# Fitting a helical minibinder to a fimbrial protein

A surface made of strands and loops poses an awkward chemical problem. Small nonpolar patches lie among polar side chains and exposed backbone, so a binder has to cover the former while offering hydrogen bonds to whichever polar groups it takes away from water. Here that surface belongs to a fimbrial protein, and its partner is a helical minibinder of 73 residues.

Target sequence: MIKQLTLASAITAAMALAPLTAHAFDGTVTITGTLSGATCDVKINNGSNNATVGLPGVSASTLSSKGATTGATNFTIALSNCTNATGKSVRTFFEAGPNVNTADGTLTNRAVSNAATNVSVQLLDIDGYALKAGDASQRNPSKTSVPIVNNGATMVYGAQYYAQGAATAGDVSTSVTYSIDYL

Starting binder: DKEELLKIVDEIEESYKKSFNKTKAPLIRLGKEIAAKTDDGEIYELFHEMWGSLHLQVHEMSRLFKGMRRALQ

This is the structural model for those sequences.
């Protein structure tokens, strides 16, 4: 019946545990390999090659009609330690997938409860223009690519809420897979 | 009035986008020349900072122009 180590237990100062942040919104970005033979270490927002990008809370009134956008938030995809990359440039390709609306290339809301309606997430390219996930227009030659310098590159992207109609308040959660184009 | 303010915001954004586009091409060229001509780590770090800062700025300014137009409606 004895327990015993009661004195030490109080210290569990579960303190140093990594903070769990409650994200109202989640983005999942998964690495897909390429056949080019170039490999780089990938970090998103100085984290890992998979990350969650949080969008700010916004009033549904800012998303009152189709095409309205708000809550733009940038994120950085940084490459380092690239091999076989001399003389190349890079650009991220955001893949088609289950959360991609093929009509407009936005990411559909997949929140499991208390879901906001008539809202999706629109991605922004390196220059801050809307991009269509899954669409070949991301590869148009006129789109900015980033030169590899010292076997590394920095690519800035964005995400924002996009209204499909008069949005209703609620949670937004979605994801997208990406790959790196070596040019 | 608000219509006049919106016209000024449009003028600022047009000027900003032109400047951003004029800066981008020589910055790309600088990166390629640095990669070809030096192995100085400080120059590499400064280039990556210039590139990142330029593109963080275009994202932020785009957000602010949109916000200003929304507030002036």
């Amino acid at each position: 019946m004895i327990k015993q180590l009661t004195l030490a237990s109080a210290i569990t100062a579960a303190m140093a545990l990594a903070p769990l942040t409650a994200h109202a919104f989640d983005g999942t970005v998964t690495i897909t390999g390429t056949l080019s033979g170039a490999t780089c270490d990938v970090k998103i927002n100085n984290g890992s090659n998979n990350a969650t990008v949080g969008l700010p809370g916004v009033s549904a009134s800012t998303l009152s009609s189709k095409g309205a956008t708000t809550g733009a938030t940038n994120f950085t995809i940084a490459l380092s330690n690239c091999t076989n990359a001399t003389g190349k440039s890079v650009r991220t390709f955001f893949e088609a997938g289950p959360n991609v609306n093929t009509a407009d290339g936005t990411l559909t809301n997949r929140a499991v409860s208390n879901a906001a309606t008539n809202v999706s997430v629109q991605l922004l390219d390196i220059d801050g223009y809307a991009l269509k996930a899954g669409d070949a227009s991301q590869r148009n030659p006129s789109k900015t690519s980033v030169p590899i310098v010292n076997n590394g590159a920095t690519m800035v992207y964005g995400a924002q809420y996009y209204a499909q109609g008069a949005a209703t308040a609620g949670d937004v959660s979605t994801s997208v897979t990406y790959s790196i184009d070596y040019l | 009035d608000k219509e006049e303010l919106l016209k000024i915001v449009d003028e600022i954004e047009e000027s900003y986008k032109k400047s951003f586009n004029k800066t981008k091409a020589p910055l790309i060229r600088l990166g390629k020349e640095i990669a070809a001509k030096t192995d100085d780590g400080e120059i590499y770090e400064l280039f990556h900072e210039m590139w990142g800062s330029l593109h963080l700025q275009v994202h932020e300014m785009s957000r602010l122009f949109k916000g200003m137009r929304r507030a002036l409606q």

Every structure and binding effect described here is a computational prediction, not a measurement. Each trial mutates the binder and is compared with the reference, meaning the best design so far.

## Around the target's Tyr129

Suppose someone swaps in K17S, on the binder's first helix. Is that an upgrade for binding?

Prediction: No, a downgrade. The binder's Lys17 only grazes the target's Tyr129, yet the serine variant cannot be placed reliably on the target. So faint a contact does not explain the loss.

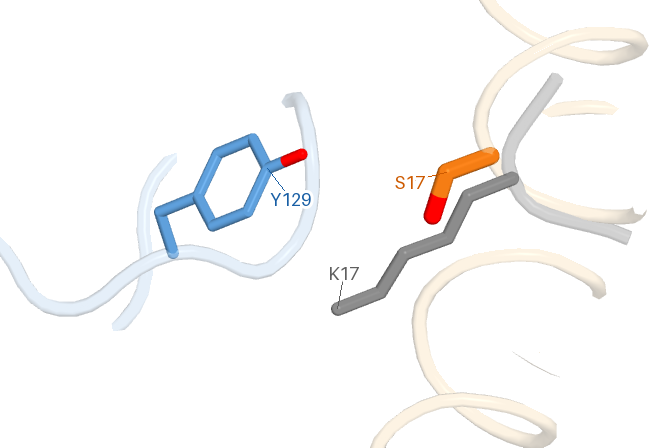
K17S beside the target's Tyr129, with the old side chain in gray, the new one in orange and target residues in blue. The close-ups each come from a single predicted structure, whose polar contacts are dashed; the discussion ignores those that don't recur across predictions.

Does S62R, on the second helix, compromise binding?

Prediction: It doesn't; it strengthens it. Ser62 has no consistent partner, whereas arginine lies against the target's Gly128 and Tyr129 and hydrogen-bonds to Tyr129 and the Asp127 backbone. Its length probably brings hydrogen-bond donors to a loop that serine cannot reach. The binder's Ala35 also picks up the target's Val149. S62R joins the reference.

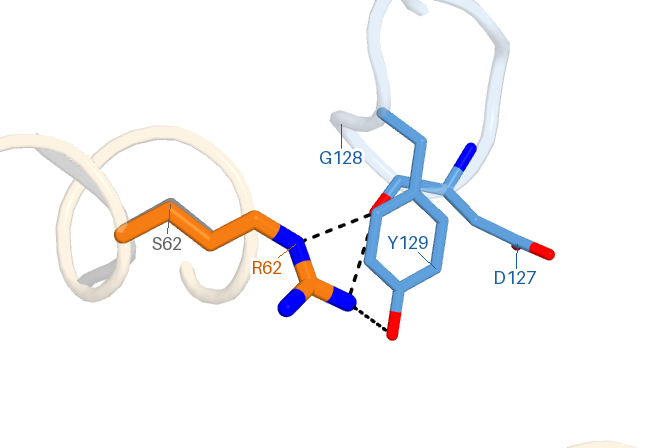
S62R with the target's Asp127, Gly128 and Tyr129.

## The patch at the target's Pro147 and Val149

Does the K32D variant gain or lose affinity for the target?

Prediction: It loses affinity. Lys32, on the first helix, brushes the target's Ser89 and Pro147. Aspartate keeps only the light touch on Pro147, and the binder's Ala35 loses the target's Val149. A short, negatively charged side chain may be a poor neighbor for this nonpolar patch.

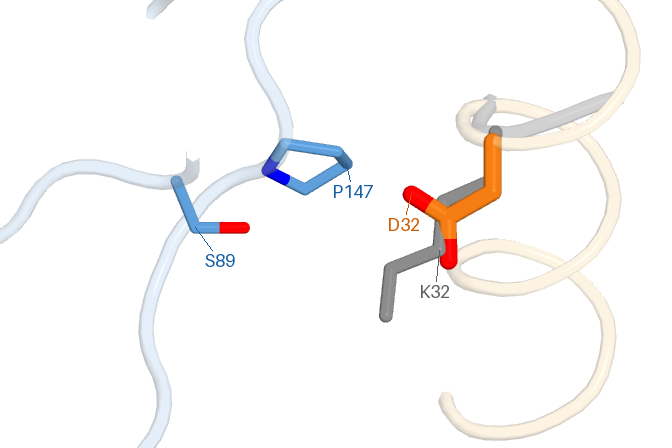
K32D near the target's Ser89 and Pro147.

With F47W on the second helix, is the result a stronger or weaker binder?

Prediction: Stronger. Phe47 rests on the target's Val149, while tryptophan spans both Val149 and Pro147, plausibly burying more nonpolar surface. The binder's Ile28 and Lys32 also settle against Pro147, although its Trp51 leaves that proline and its Leu56 leaves the target's Asn74. F47W is carried forward.

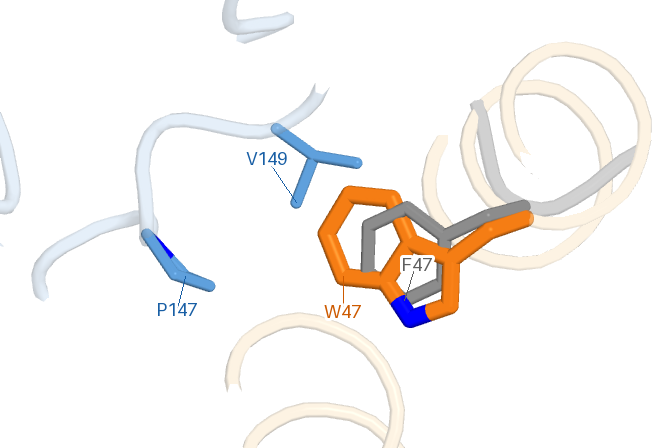
F47W with the target's Pro147 and Val149.

## The middle of the binder's second helix

Would swapping in V58M be an upgrade for binding?

Prediction: No, a large downgrade. Val58 sits against the target's Asp127, and with methionine no dependable bound arrangement emerges. The longer side chain may not fit where compact valine does, but there are no new contacts to confirm this.

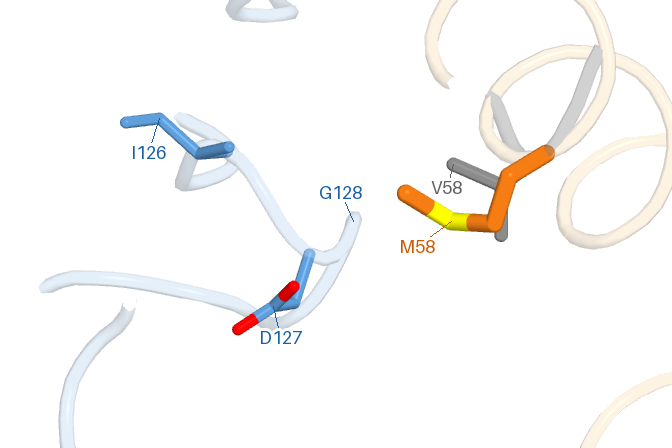
V58M beside the target's Ile126, Asp127 and Gly128.

Does W51Y compromise binding?

Prediction: Yes, severely. Trp51 covers the target's Thr144, Val146 and Thr154 and hydrogen-bonds to the Thr154 backbone. The tyrosine variant finds no convincing position on the target. Tyrosine is also aromatic and can donate a hydrogen bond, so the site seems to need the particular breadth and geometry of tryptophan's indole ring.

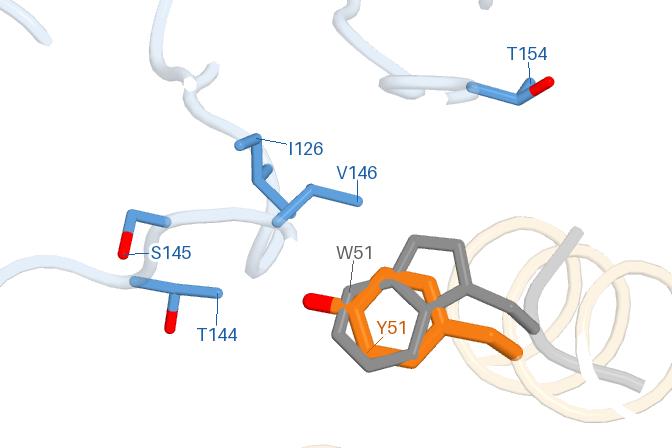
W51Y among the target's Ile126, Thr144, Ser145, Val146 and Thr154.

## The flanks of the interface

Does the K17T variant gain or lose affinity?

Prediction: It gains affinity. Threonine, like lysine, only skims the target's Tyr129, and the binder's His59 loses contact with the target's Asn74. The contacts explain neither the gain nor why threonine fares differently from serine, its close relative. K17T enters the reference.

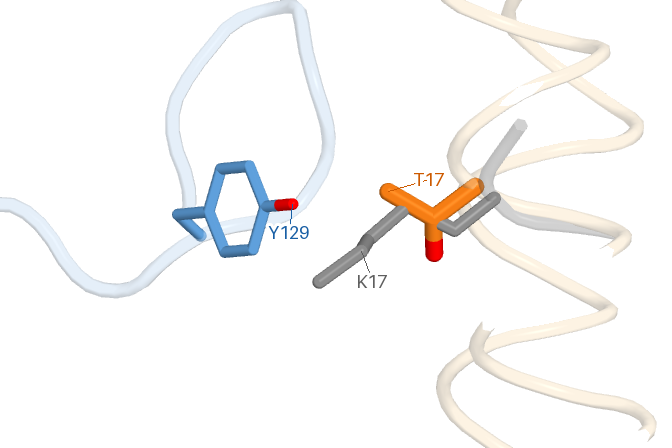
K17T near the target's Tyr129.

If Y44A is made, early in the second helix, is the binder stronger or weaker?

Prediction: Stronger. Tyr44 lies on the target's Val149 and Asn150, and alanine keeps only Asn150. However, the binder's His48 now reaches the target's Gly152 and Ala153, and its Leu56 regains Asn74. Removing the bulky ring may let the helix seat more closely. The reference takes on Y44A.

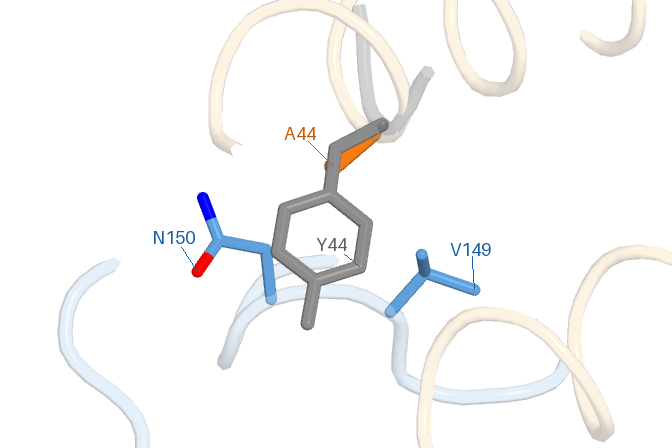
Y44A with the target's Val149 and Asn150.

Suppose K32N goes in. Is that an upgrade for binding?

Prediction: No, more of a wash. Lysine's glancing contacts with the target's Ser89 and Pro147 shrink to Pro147 alone, just as with aspartate. Since asparagine is similar in size to aspartate but neutral, the K32D penalty probably reflects the added negative charge more than the missing lysine.

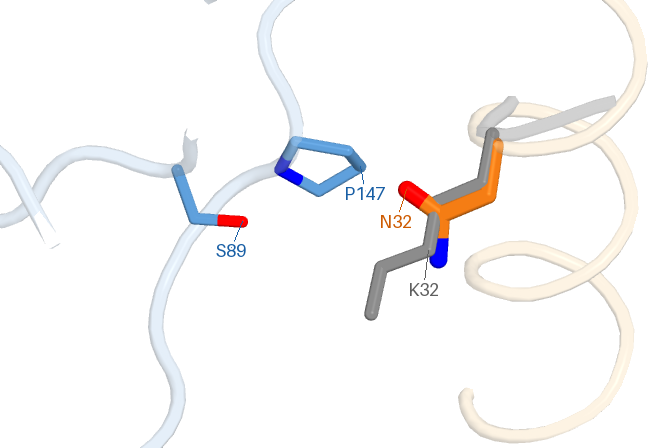
K32N near the target's Ser89 and Pro147.

Do K24H and H48T together compromise binding?

Prediction: Yes, binding is compromised. Lys24, on the first helix, forms a salt bridge with the target's Asp127 and a hydrogen bond to Thr144; histidine merely leans on Thr144. His48, on the second, contacts the target's Val149, Gly152 and Ala153 and hydrogen-bonds to Thr154 and the Val149 backbone; threonine just grazes Thr154. The binder's Ile34 also loses Val149. Either mutation, or both, could be responsible.

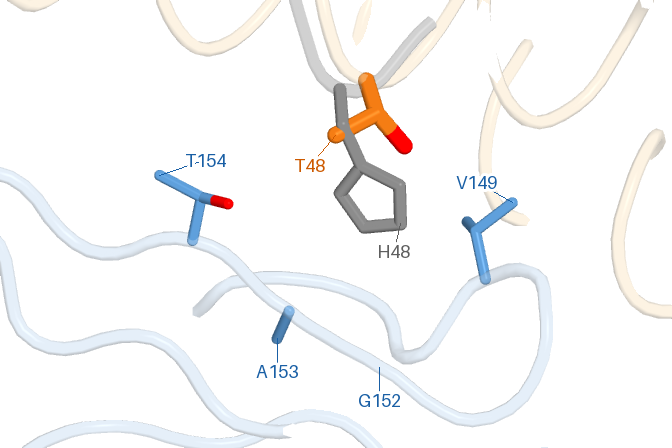
H48T with the target's Val149, Gly152, Ala153 and Thr154.

Does the I34L variant gain or lose affinity for the target?

Prediction: Neither; affinity is essentially unchanged. Ile34, on the first helix, presses on the target's Val149, which leucine hardly reaches. The binder's His48 and Leu56 lose the target's Ala153 and Asn74, respectively. These contacts appear to be dispensable, and the reference keeps isoleucine.

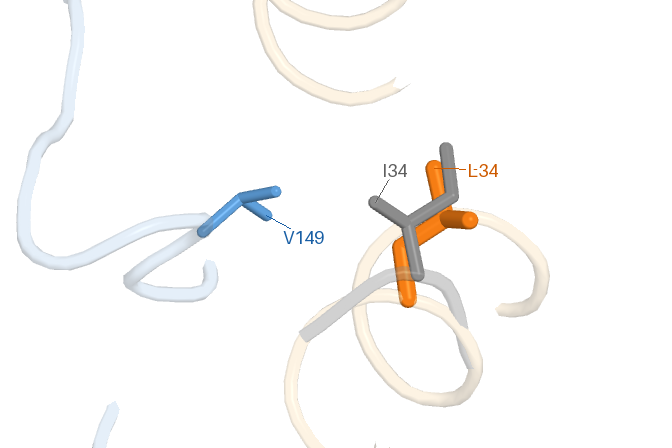
I34L beside the target's Val149.

## Along the binding face of the second helix

With both W51S and H59L, would you call the binder stronger or weaker?

Prediction: Far weaker, and no trustworthy complex forms. Serine lacks the ring that Trp51 lays across the target's Thr144, Val146 and Thr154. His59 nestles among the target's Leu124, Gly128, Val156 and Tyr157 and hydrogen-bonds to the backbone of Asp125, Ile126 and Val156, which a leucine side chain cannot do. Both losses look costly, but this trial cannot separate them.

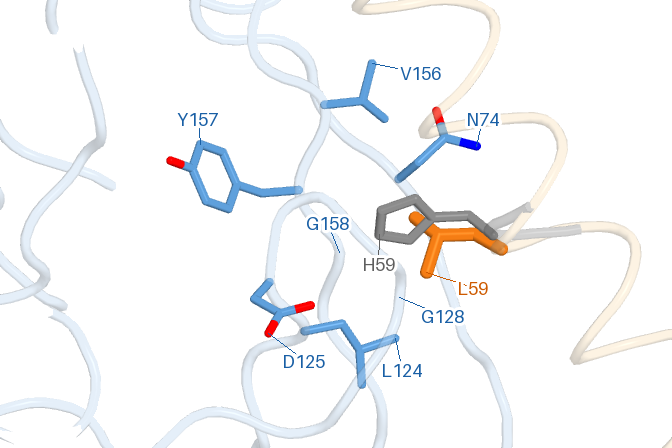
H59L, with the variant laid onto the earlier design's pose, among target residues including Leu124, Asp125, Val156 and Tyr157.

Suppose someone swaps in H48E. Does binding get an upgrade?

Prediction: No, it is about even. Glutamate gives up histidine's packing and its hydrogen bonds to the target's Val149 and Thr154, retaining a faint touch on Ala153. The binder's Ile34 and Trp51 also stop packing against Val149 and Thr154, respectively. His48 stays, though it seems less important than its contacts suggest.

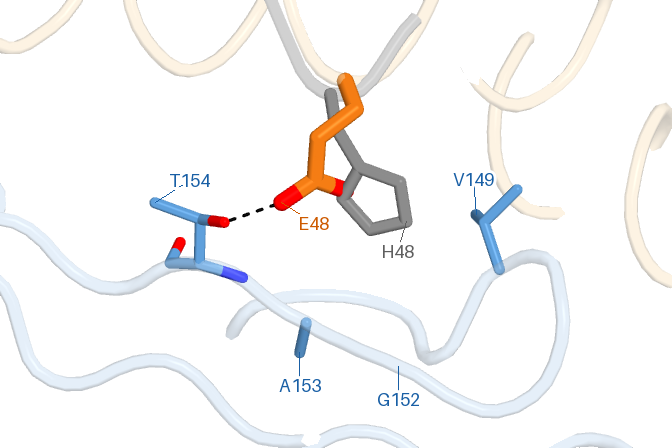
H48E with the target's Val149, Gly152, Ala153 and Thr154.

Does pairing V58P with R62N compromise binding?

Prediction: Yes, badly. Proline still meets the target's Asp127, but asparagine replaces arginine's hold on Asp127 through Tyr129 with a hydrogen bond to the Gly128 backbone. The binder's Glu60 gains a hydrogen bond to the target's Asn74, while binder residues His48, Trp51 and Leu56 lose some packing. Proline may distort the helix, and asparagine may be too short; neither effect is isolated.

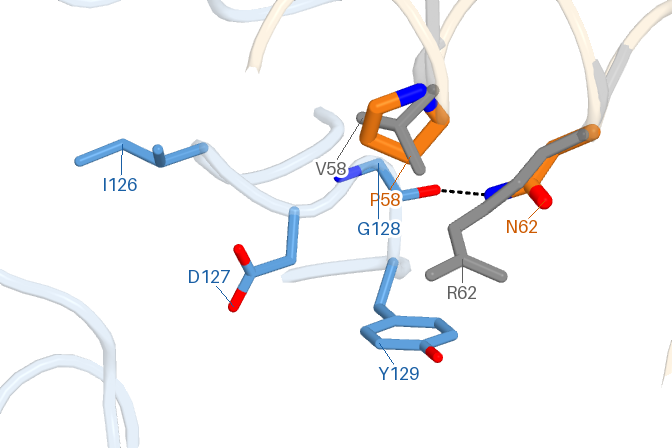
V58P and R62N along the target's Ile126, Asp127, Gly128 and Tyr129.

## Facing the target's Thr144 to Val156

Does the G31F variant gain or lose affinity?

Prediction: It loses a great deal. Glycine and phenylalanine alike make only marginal contact with the target's Val149. The binder's Ile34 loses that valine, and its His59 loses a hydrogen bond to the target's Val156 backbone. A large ring at this first-helix position may disturb how the binder's own helices fit together.

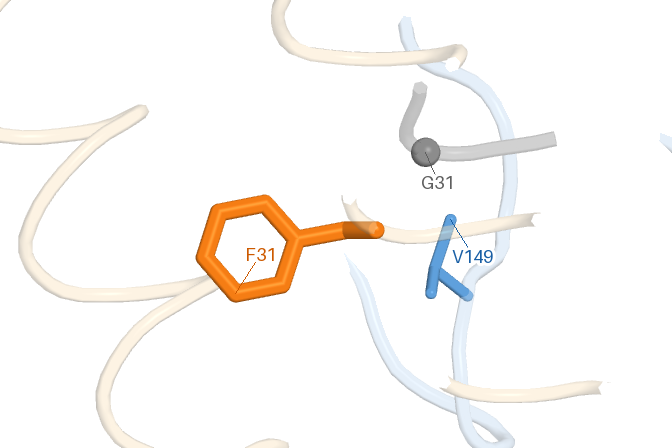
G31F near the target's Val149.

If K24N is made, is the result a stronger or weaker binder?

Prediction: Neither; it is comparable to before. Asparagine keeps the hydrogen bond to the target's Thr144 but drops the salt bridge to Asp127, and the binder's His48 and Trp51 shed some packing. The salt bridge may be worth little, as is common when water competes for the charges. Lys24 remains in the reference.

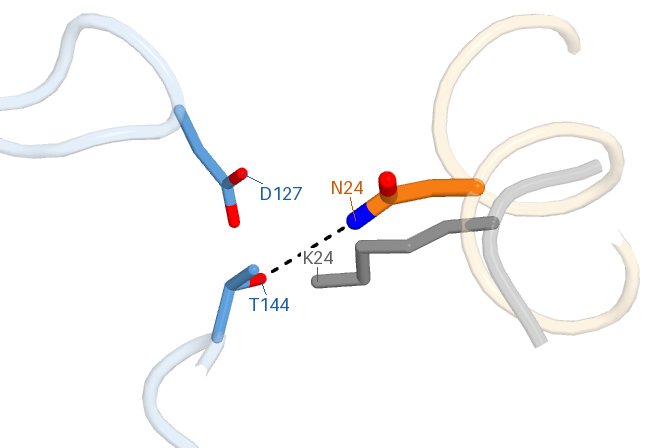
K24N with the target's Asp127 and Thr144.

Suppose G41K and G52V both go into the second helix. Is that an upgrade for binding?

Prediction: Yes, an upgrade. Position 41 only brushes the target's Asn150, before and after. Gly52 scarcely reaches the target's Thr154 and Val156, whereas valine rests on Thr154. Meanwhile, the binder's Trp51 stops packing there, and its His48 leaves the target's Gly152 and Ala153. Valine may fill a gap, and replacing either glycine may steady the helix, so neither mutation earns sole credit. Both are kept.

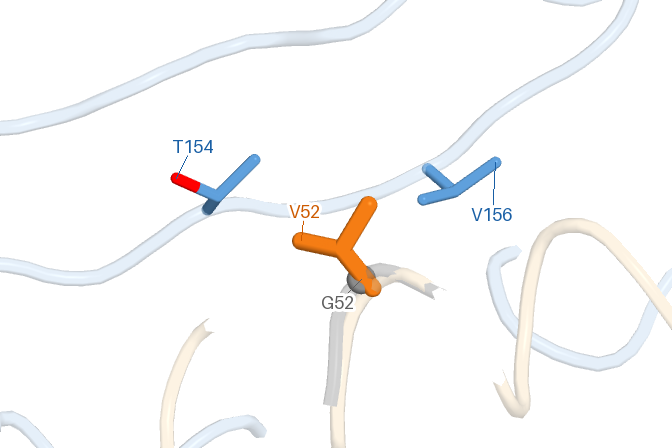
G52V with the target's Thr154 and Val156.

## The whole interface

The best design overall carries K17T, G41K, Y44A, F47W, G52V and S62R. It is predicted to bind far better than the start, and its interface is modelled with confidence.

Final binder: DKEELLKIVDEIEESYTKSFNKTKAPLIRLGKEIAAKTDDKEIAELWHEMWVSLHLQVHEMRRLFKGMRRALQ

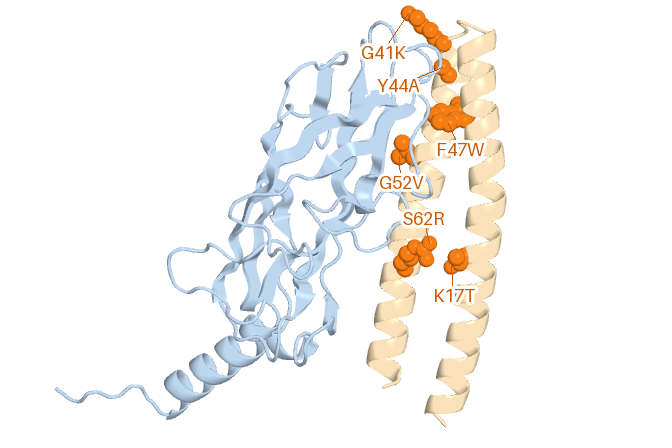
The final complex, with the target in pale blue, the binder in pale orange and side chains that differ from the start as orange spheres.

What does this target want from a binder? The predictions favor an interface carried mainly by the second helix. Tryptophan at 47 covers the target's Pro147 and Val149, tryptophan at 51 combines broad packing with a backbone hydrogen bond, and compact valine at 58 fits against the target's Asp127. Arginine at 62 supplies long-reaching hydrogen bonds to the same loop. Histidine at 59 also bonds to the target's backbone and looks worth keeping, although it is never changed alone.

Around that core, the predictions favor alanine at 44, lysine at 41 together with valine at 52, and, for unclear reasons, threonine at 17. They tolerate asparagine at 24 or 32, leucine at 34 and glutamate at 48, each taken singly.

They disfavor a bulky ring at 31, methionine at 58 and tyrosine at 51 most strongly among single mutations, followed by aspartate at 32 and serine at 17. They also argue against the pairs K24H with H48T, W51S with H59L, and V58P with R62N, each of which removes side chains that hydrogen-bond to the target's exposed backbone.